Side-chain changes in a nanobody against a bacterial toxin

The target is a bacterial toxin, or possibly one domain of it: MKTVKLTPKASQDLEDIWFYGYHHFGEVQADKYINHISDIFRILGENSIGTPRPELGEYINALPFERHIIYFLQTDTDIIIIRILSQHQDAGRHLNWQ

The starting nanobody, numbered sequentially like the target, is: QVQLQESGGGLVQAGGSLRLSCAASGSSGGLILMGWYRQAPGKQRELVAHSSSSGGTSYADSVKGRFTISRDNAKNTVYLQMNSLKPEDTAVYYCNAKALGPGFTFGDYWGQGTQVTVSS

The predicted pose of the binder on its target:
Amino acid sequence: MKTVKLTPKASQDLEDIWFYGYHHFGEVQADKYINHISDIFRILGENSIGTPRPELGEYINALPFERHIIYFLQTDTDIIIIRILSQHQDAGRHLNWQ
Amino acid sequence: QVQLQESGGGLVQAGGSLRLSCAASGSSGGLILMGWYRQAPGKQRELVAHSSSSGGTSYADSVKGRFTISRDNAKNTVYLQMNSLKPEDTAVYYCNAKALGPGFTFGDYWGQGTQVTVSS
């Protein structure tokens, strides 16, 4: 089982997703969607899933979920959630290597 | 865990103003959102306003233009400036933080509530 961590940008992505959902669908749906994403974080800590995306950077993995893609790094001990982007966003322009 | 302390409630005339404050303390969980809900007698608790750490805001239609939420991230404190108060704003106002808890369980943390009473 690996420790799951969020970058500050990934945490900001969750806030933006909640606000978008609230504005368009209401609080109940916004809360549900975030709760489902958080379930995926737990699953990532317990299982080796997702697809390597080396064209976006060494060690980058992606896992689609509904309207978003979760981008993360995977080490022997950690899962580091980098970004949670809409499936219509250009990942190359939004993944800043820092 | 996260603890939320409200202040600033009270009795005010219709048309008046109040400013609520809520200070968060406790363990260093990721606080995604802070905001205010209210509950009038016999009604369900409803969202009043939320603020993100980046300054994004959302308001219930019933308070837009009258209430302003602001957030001081350095103090982990959220404020609700309530202007042009109406008797229908009378309620217990609760501070809320939406956060990922241990094991990545998304949930709400709540304050004890502060009474706001608007006299006609």

All structures and effects on binding are computed predictions, not measurements.

Computationally, the binder carrying Ser58Thr+Phe106Met binds far less favorably than the starting design, which remains the running best. In CDR3, Phe106 packs against target Asp31, Ile34 and Asn35, while Ser58 in CDR2 only grazes target Phe19. The mutant has no reliable pose, so losing the ring is only a suspected cause.

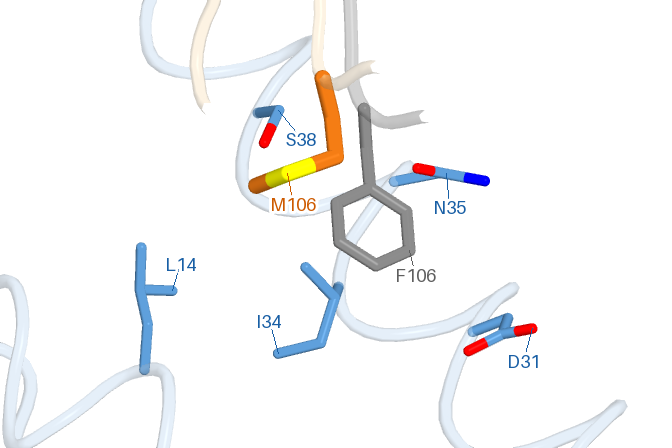
Phe106Met near target Asp31, Ile34 and Asn35, with the old side chain gray, the new one orange and target residues blue. Each close-up shows one of several predicted models, with close polar atoms joined by dashes; only those that persist from model to model count as bonds in the text.

With Gly56Gln+Thr105Val+Phe106Tyr, the binder is predicted to hold the target more firmly, and this mutant becomes the running best. Tyr106 keeps the ring's packing and adds a hydrogen bond to target Asp31. In CDR2, Gln56 hydrogen-bonds to target Asp16 and rests on Phe19, where glycine had no steady contact. Val105 merely brushes target Arg42. Either new bond could contribute.

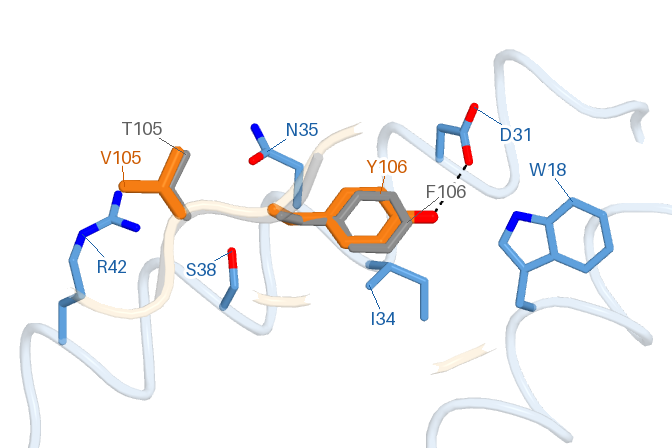
Phe106Tyr and Thr105Val with target Asp31, Ile34, Asn35 and Arg42.

Predicted binding after Leu33Ser+Lys98Ser is much worse than that of the running best, with no dependable pose. Leu33 in CDR1 normally lies against target Trp18 and Phe19. Lys98 in CDR3 packs on target Trp18 and forms salt bridges with Glu27 and Asp31. Serine has neither the greasy surface nor the charge for these roles.

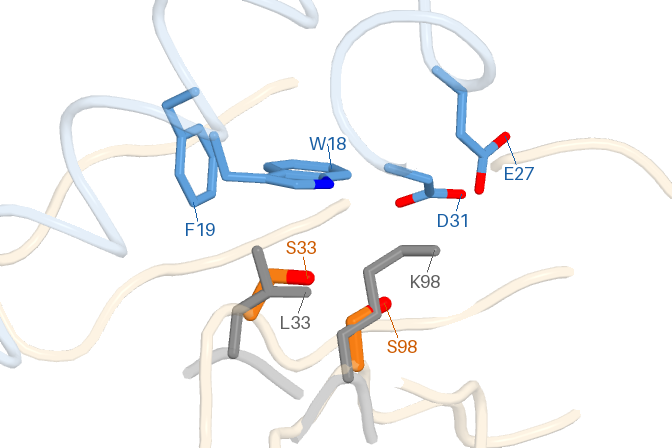
Lys98Ser and Leu33Ser with target Trp18, Phe19, Glu27 and Asp31.

The Ser58His+Phe104Leu mutant matches the running best in modelled binding and is not kept. His58 trades contact with target Phe19 for packing on Tyr22 and His23 and a hydrogen bond to Tyr22. In CDR3, Phe104 covers target Val4, Leu6, Phe41 and Arg42, with backbone bonds to Ser38 and Arg42. Leu104 retains only Val4, though binder Leu100 picks up target Leu6. Gains and losses may cancel.

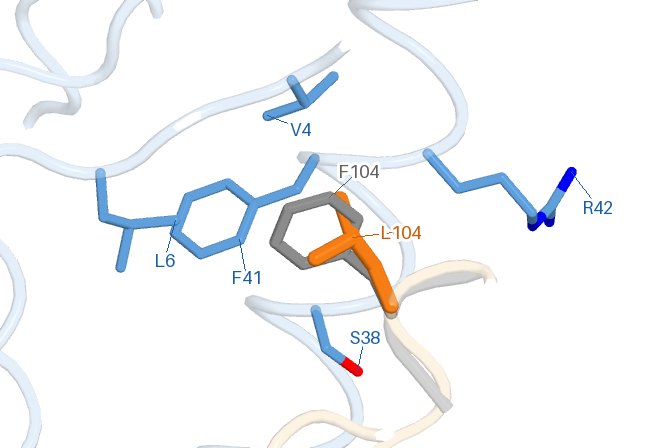
Phe104Leu with target Val4, Leu6, Ser38, Phe41 and Arg42.

Computationally, Ser52Ile+Tyr106Leu leaves the binder far behind the running best. Leu106 packs on the same target residues as tyrosine but cannot hydrogen-bond to Asp31. In CDR2, Ile52 keeps serine's contact with target Glu15 and adds Phe19. The missing ring and hydroxyl may be costly, or isoleucine may fit poorly beside the acid.

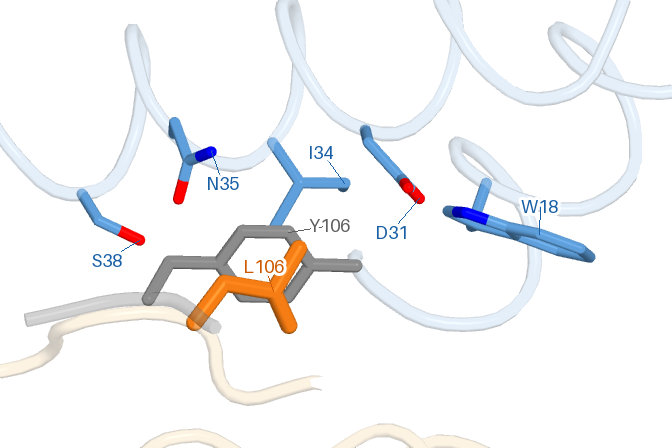
Tyr106Leu with target Asp31, Ile34 and Asn35.

With Ser52Tyr+Phe104His, the binder is expected to hold the target much less firmly. Tyr52 moves from target Glu15 to Phe19, and binder Gln56 loses both Asp16 and Phe19, suggesting crowding. The more polar His104 packs on target Val4 and bonds to its backbone, but gives up Leu6, Ser38, Phe41 and Arg42.

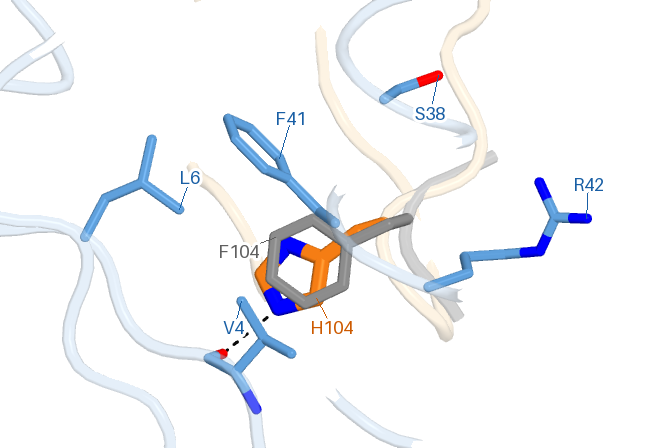
Phe104His with target Val4, Leu6, Ser38, Phe41 and Arg42.

Computed binding after Ser54Ala+Leu100Phe+Tyr106Asp is far worse than that of the running best. Asp106 only skims target Asn35, and its charge is a poor match for nearby Asp31. Phe100 leaves leucine's light contacts around target Phe41 and takes over the tyrosine's packing site. Binder Phe104 loses its backbone bonds, and Gln56 its bond to target Asp16. In CDR2, Ala54 stays as peripheral as serine.

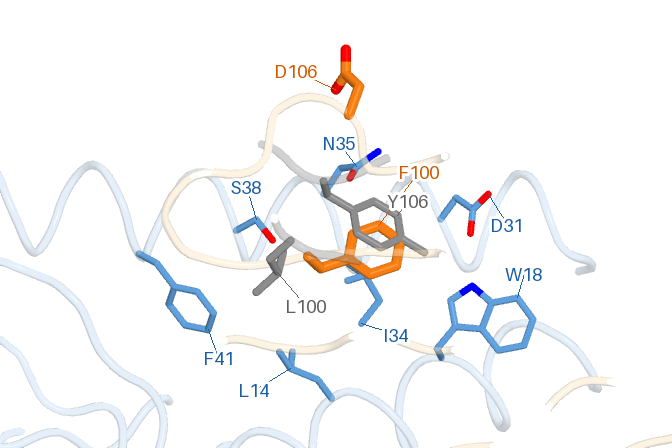
Leu100Phe and Tyr106Asp with target Asp31, Ile34, Asn35 and Phe41.

The Leu33Ala+Ser58Val mutant outperforms the running best in predicted binding and replaces it. Val58 extends serine's contact with target Phe19 to Tyr22 and His23, an aromatic patch suited to a nonpolar partner. Ala33 still packs on target Trp18 and Phe19, so leucine's bulk appears unnecessary. Binder Ile32 shifts from target Glu15 to Trp18, and Phe104 loses its backbone bond to Arg42.

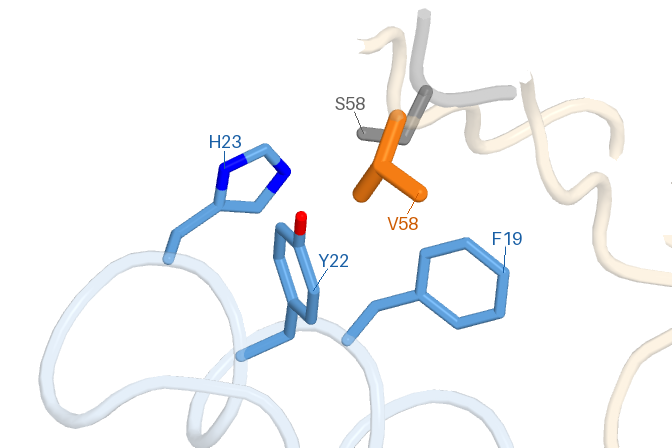
Ser58Val with target Phe19, Tyr22 and His23.

Computationally, the binder carrying Gly30Thr+Phe104Met binds more favorably than the running best, and both changes carry forward. Thr30 in CDR1 packs on target Ser11, where glycine made no lasting contact. Flexible, nonpolar Met104 preserves the packing on target Val4, Leu6 and Phe41, while its backbone bond switches from Ser38 to Arg42. This patch apparently needs no ring, though the credit cannot be divided between the changes.

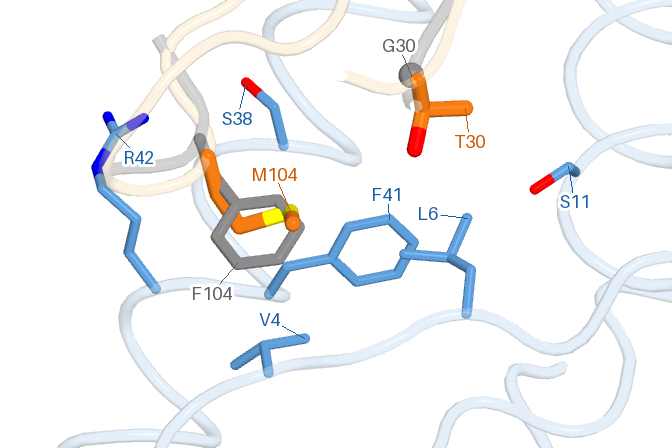
Phe104Met and Gly30Thr with target Val4, Leu6, Ser11, Phe41 and Arg42.

With Gly29Val+Ser53Thr+Gly103Asp, the modelled binder holds the target about as firmly, so the running best stays. In CDR2, Thr53 keeps serine's backbone and side-chain hydrogen bonds to target Glu15 and adds packing there. Position 29 in CDR1 still has no steady contact, and Asp103 in CDR3, like glycine, only brushes target Arg42, forming no salt bridge.

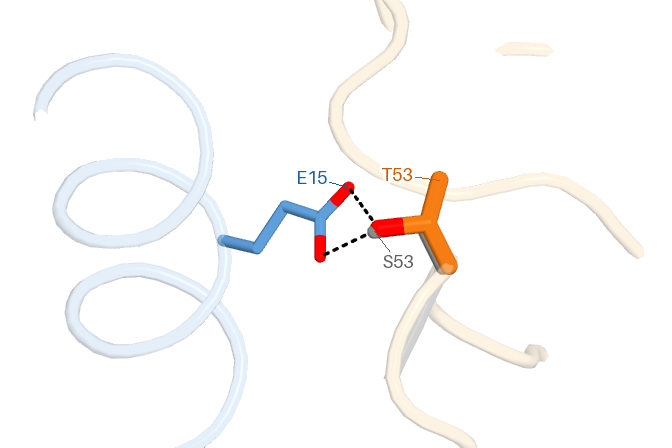
Ser53Thr with target Glu15.

Predicted binding after Ser53Thr+Leu100Ile is on par with that of the running best, which is retained. Thr53 again preserves the bonds to target Glu15. Ile100 adds target Ser38 to leucine's contact with Phe41, but binder Met104 loses Leu6 and swaps its Arg42 bond for packing. Contacts seem to be redistributed without a net gain.

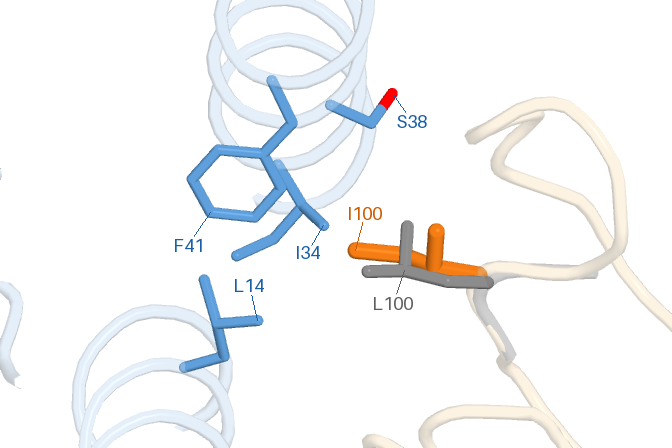
Leu100Ile with target Ser38 and Phe41.

The Ser52Arg+Val105Glu mutant falls far short of the running best in computed binding. Arg52 keeps serine's packing on target Glu15 and Phe19 and forms a salt bridge with Asp16. However, binder Gln56 loses Asp16 and Phe19, and Ile32 loses Trp18. Glu105 gives up valine's faint contact with target Arg42. The long arginine may displace more than it contributes.

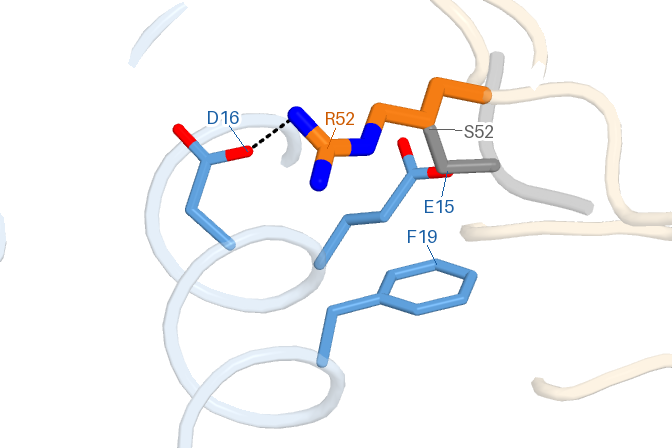
Ser52Arg with target Glu15, Asp16 and Phe19.

Computationally, the binder carrying Ser52Gly+Met104Gly+Tyr106Asn binds far less favorably than the running best. Gly52 scarcely reaches target Glu15 and Phe19. Gly104 makes a backbone bond to target Ser38 but abandons the hydrophobic patch and Arg42, and Asn106 keeps none of tyrosine's contacts. Stripping three sites together plausibly explains the drop.

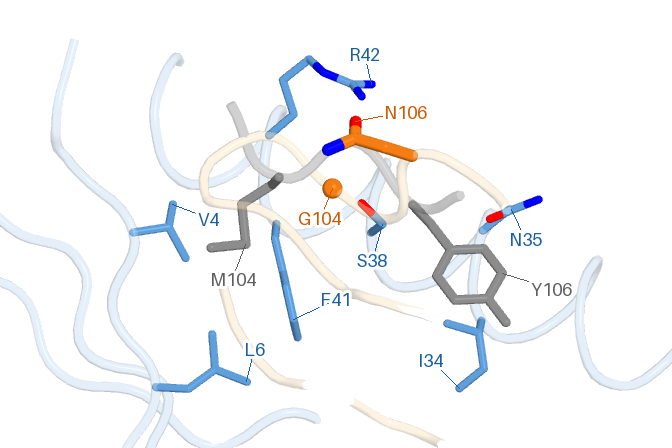
Met104Gly and Tyr106Asn with target Val4, Leu6, Ile34, Asn35, Ser38 and Phe41.

With Leu31Ile+Ser54Val+Gly103Asp, the binder is predicted to hold the target about as firmly, and the changes are set aside. All three sit at the rim before and after: position 31 in CDR1 grazes target Glu15, 54 grazes Gln12 and Glu15, and 103 grazes Arg42. Binder Leu100 gains packing on target Ser38 without evident benefit.

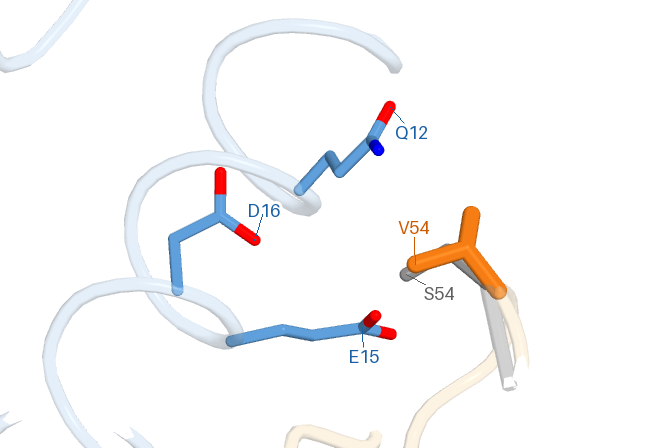
Ser54Val with target Gln12, Glu15 and Asp16.

Modelled binding after Leu31Arg+Lys98Tyr is much worse than that of the running best, and no trustworthy pose emerges. Leu31 has little contact to lose, whereas tyrosine cannot replace the salt bridges from Lys98 to target Glu27 and Asp31. Losing that charge is the likelier cause, although Arg31 may contribute.

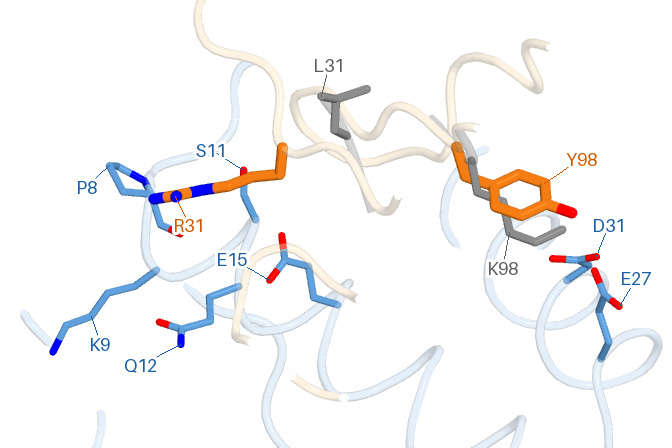
Lys98Tyr and Leu31Arg, laid onto the earlier design's pose, with target Gln12, Glu15, Glu27 and Asp31.

The Ser53Thr+Ser54Val mutant roughly equals the running best in predicted binding and is not adopted. Thr53 maintains both hydrogen bonds to target Glu15, while Val54, like serine, only skims Gln12 and Glu15. The extra nonpolar surface seems to add little.

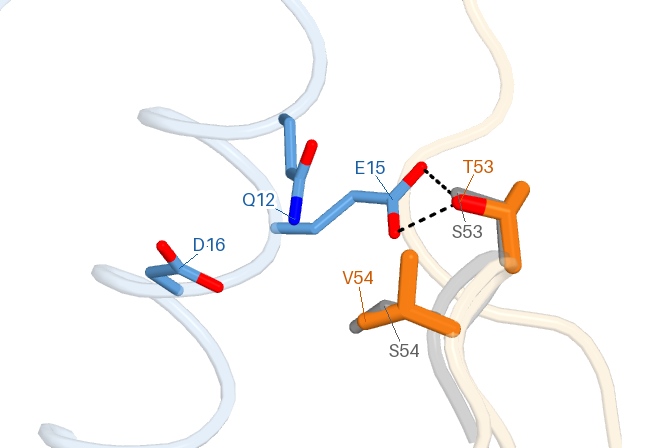
Ser53Thr and Ser54Val with target Gln12, Glu15 and Asp16.

The best design overall carries Gly30Thr+Leu33Ala+Gly56Gln+Ser58Val+Phe104Met+Thr105Val+Phe106Tyr. It has a confidently modelled interface and is predicted to bind far better than the start: QVQLQESGGGLVQAGGSLRLSCAASGSSGTLIAMGWYRQAPGKQRELVAHSSSSGQTVYADSVKGRFTISRDNAKNTVYLQMNSLKPEDTAVYYCNAKALGPGMVYGDYWGQGTQVTVSS

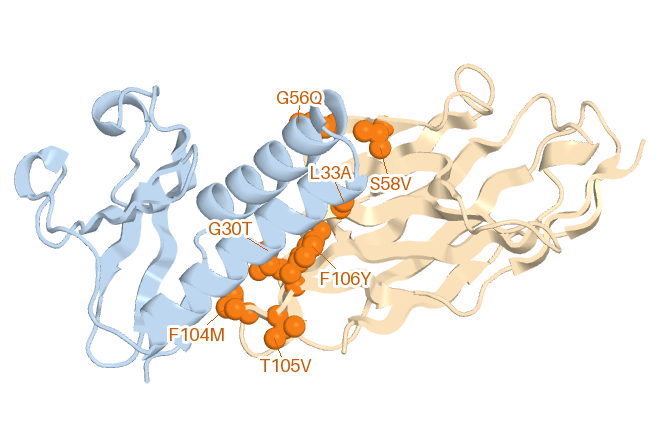
The final complex, with the target pale blue, the binder pale orange and the changed side chains as orange spheres.

For this largely helical target surface, the predictions favor polar partners for the acids and fitted packing between them. Binder Lys98 pairs with target Glu27 and Asp31, framework Tyr37 bonds to Glu27, and Tyr106 bonds to Asp31 while covering Ile34 and Asn35. Serine or threonine at binder position 53 suits target Glu15, and Gln56 suits Asp16. Binder Ile32, Ala33, Leu47, His50 and Val58 cover the aromatic stretch of target Trp18, Phe19, Tyr22 and His23. Target Val4, Leu6 and Phe41 favor a sizeable hydrophobic residue at binder position 104, such as methionine or phenylalanine.

The predictions argue against replacing binder Lys98 or Ser52, removing the ring at 106, or putting histidine or glycine at 104. Every such mutant fares far worse computationally, though each also carries other changes. The substitutions at binder positions 29, 54 and 103 show no predicted benefit, and a new contact seems worthwhile only when its neighbors keep enough of theirs.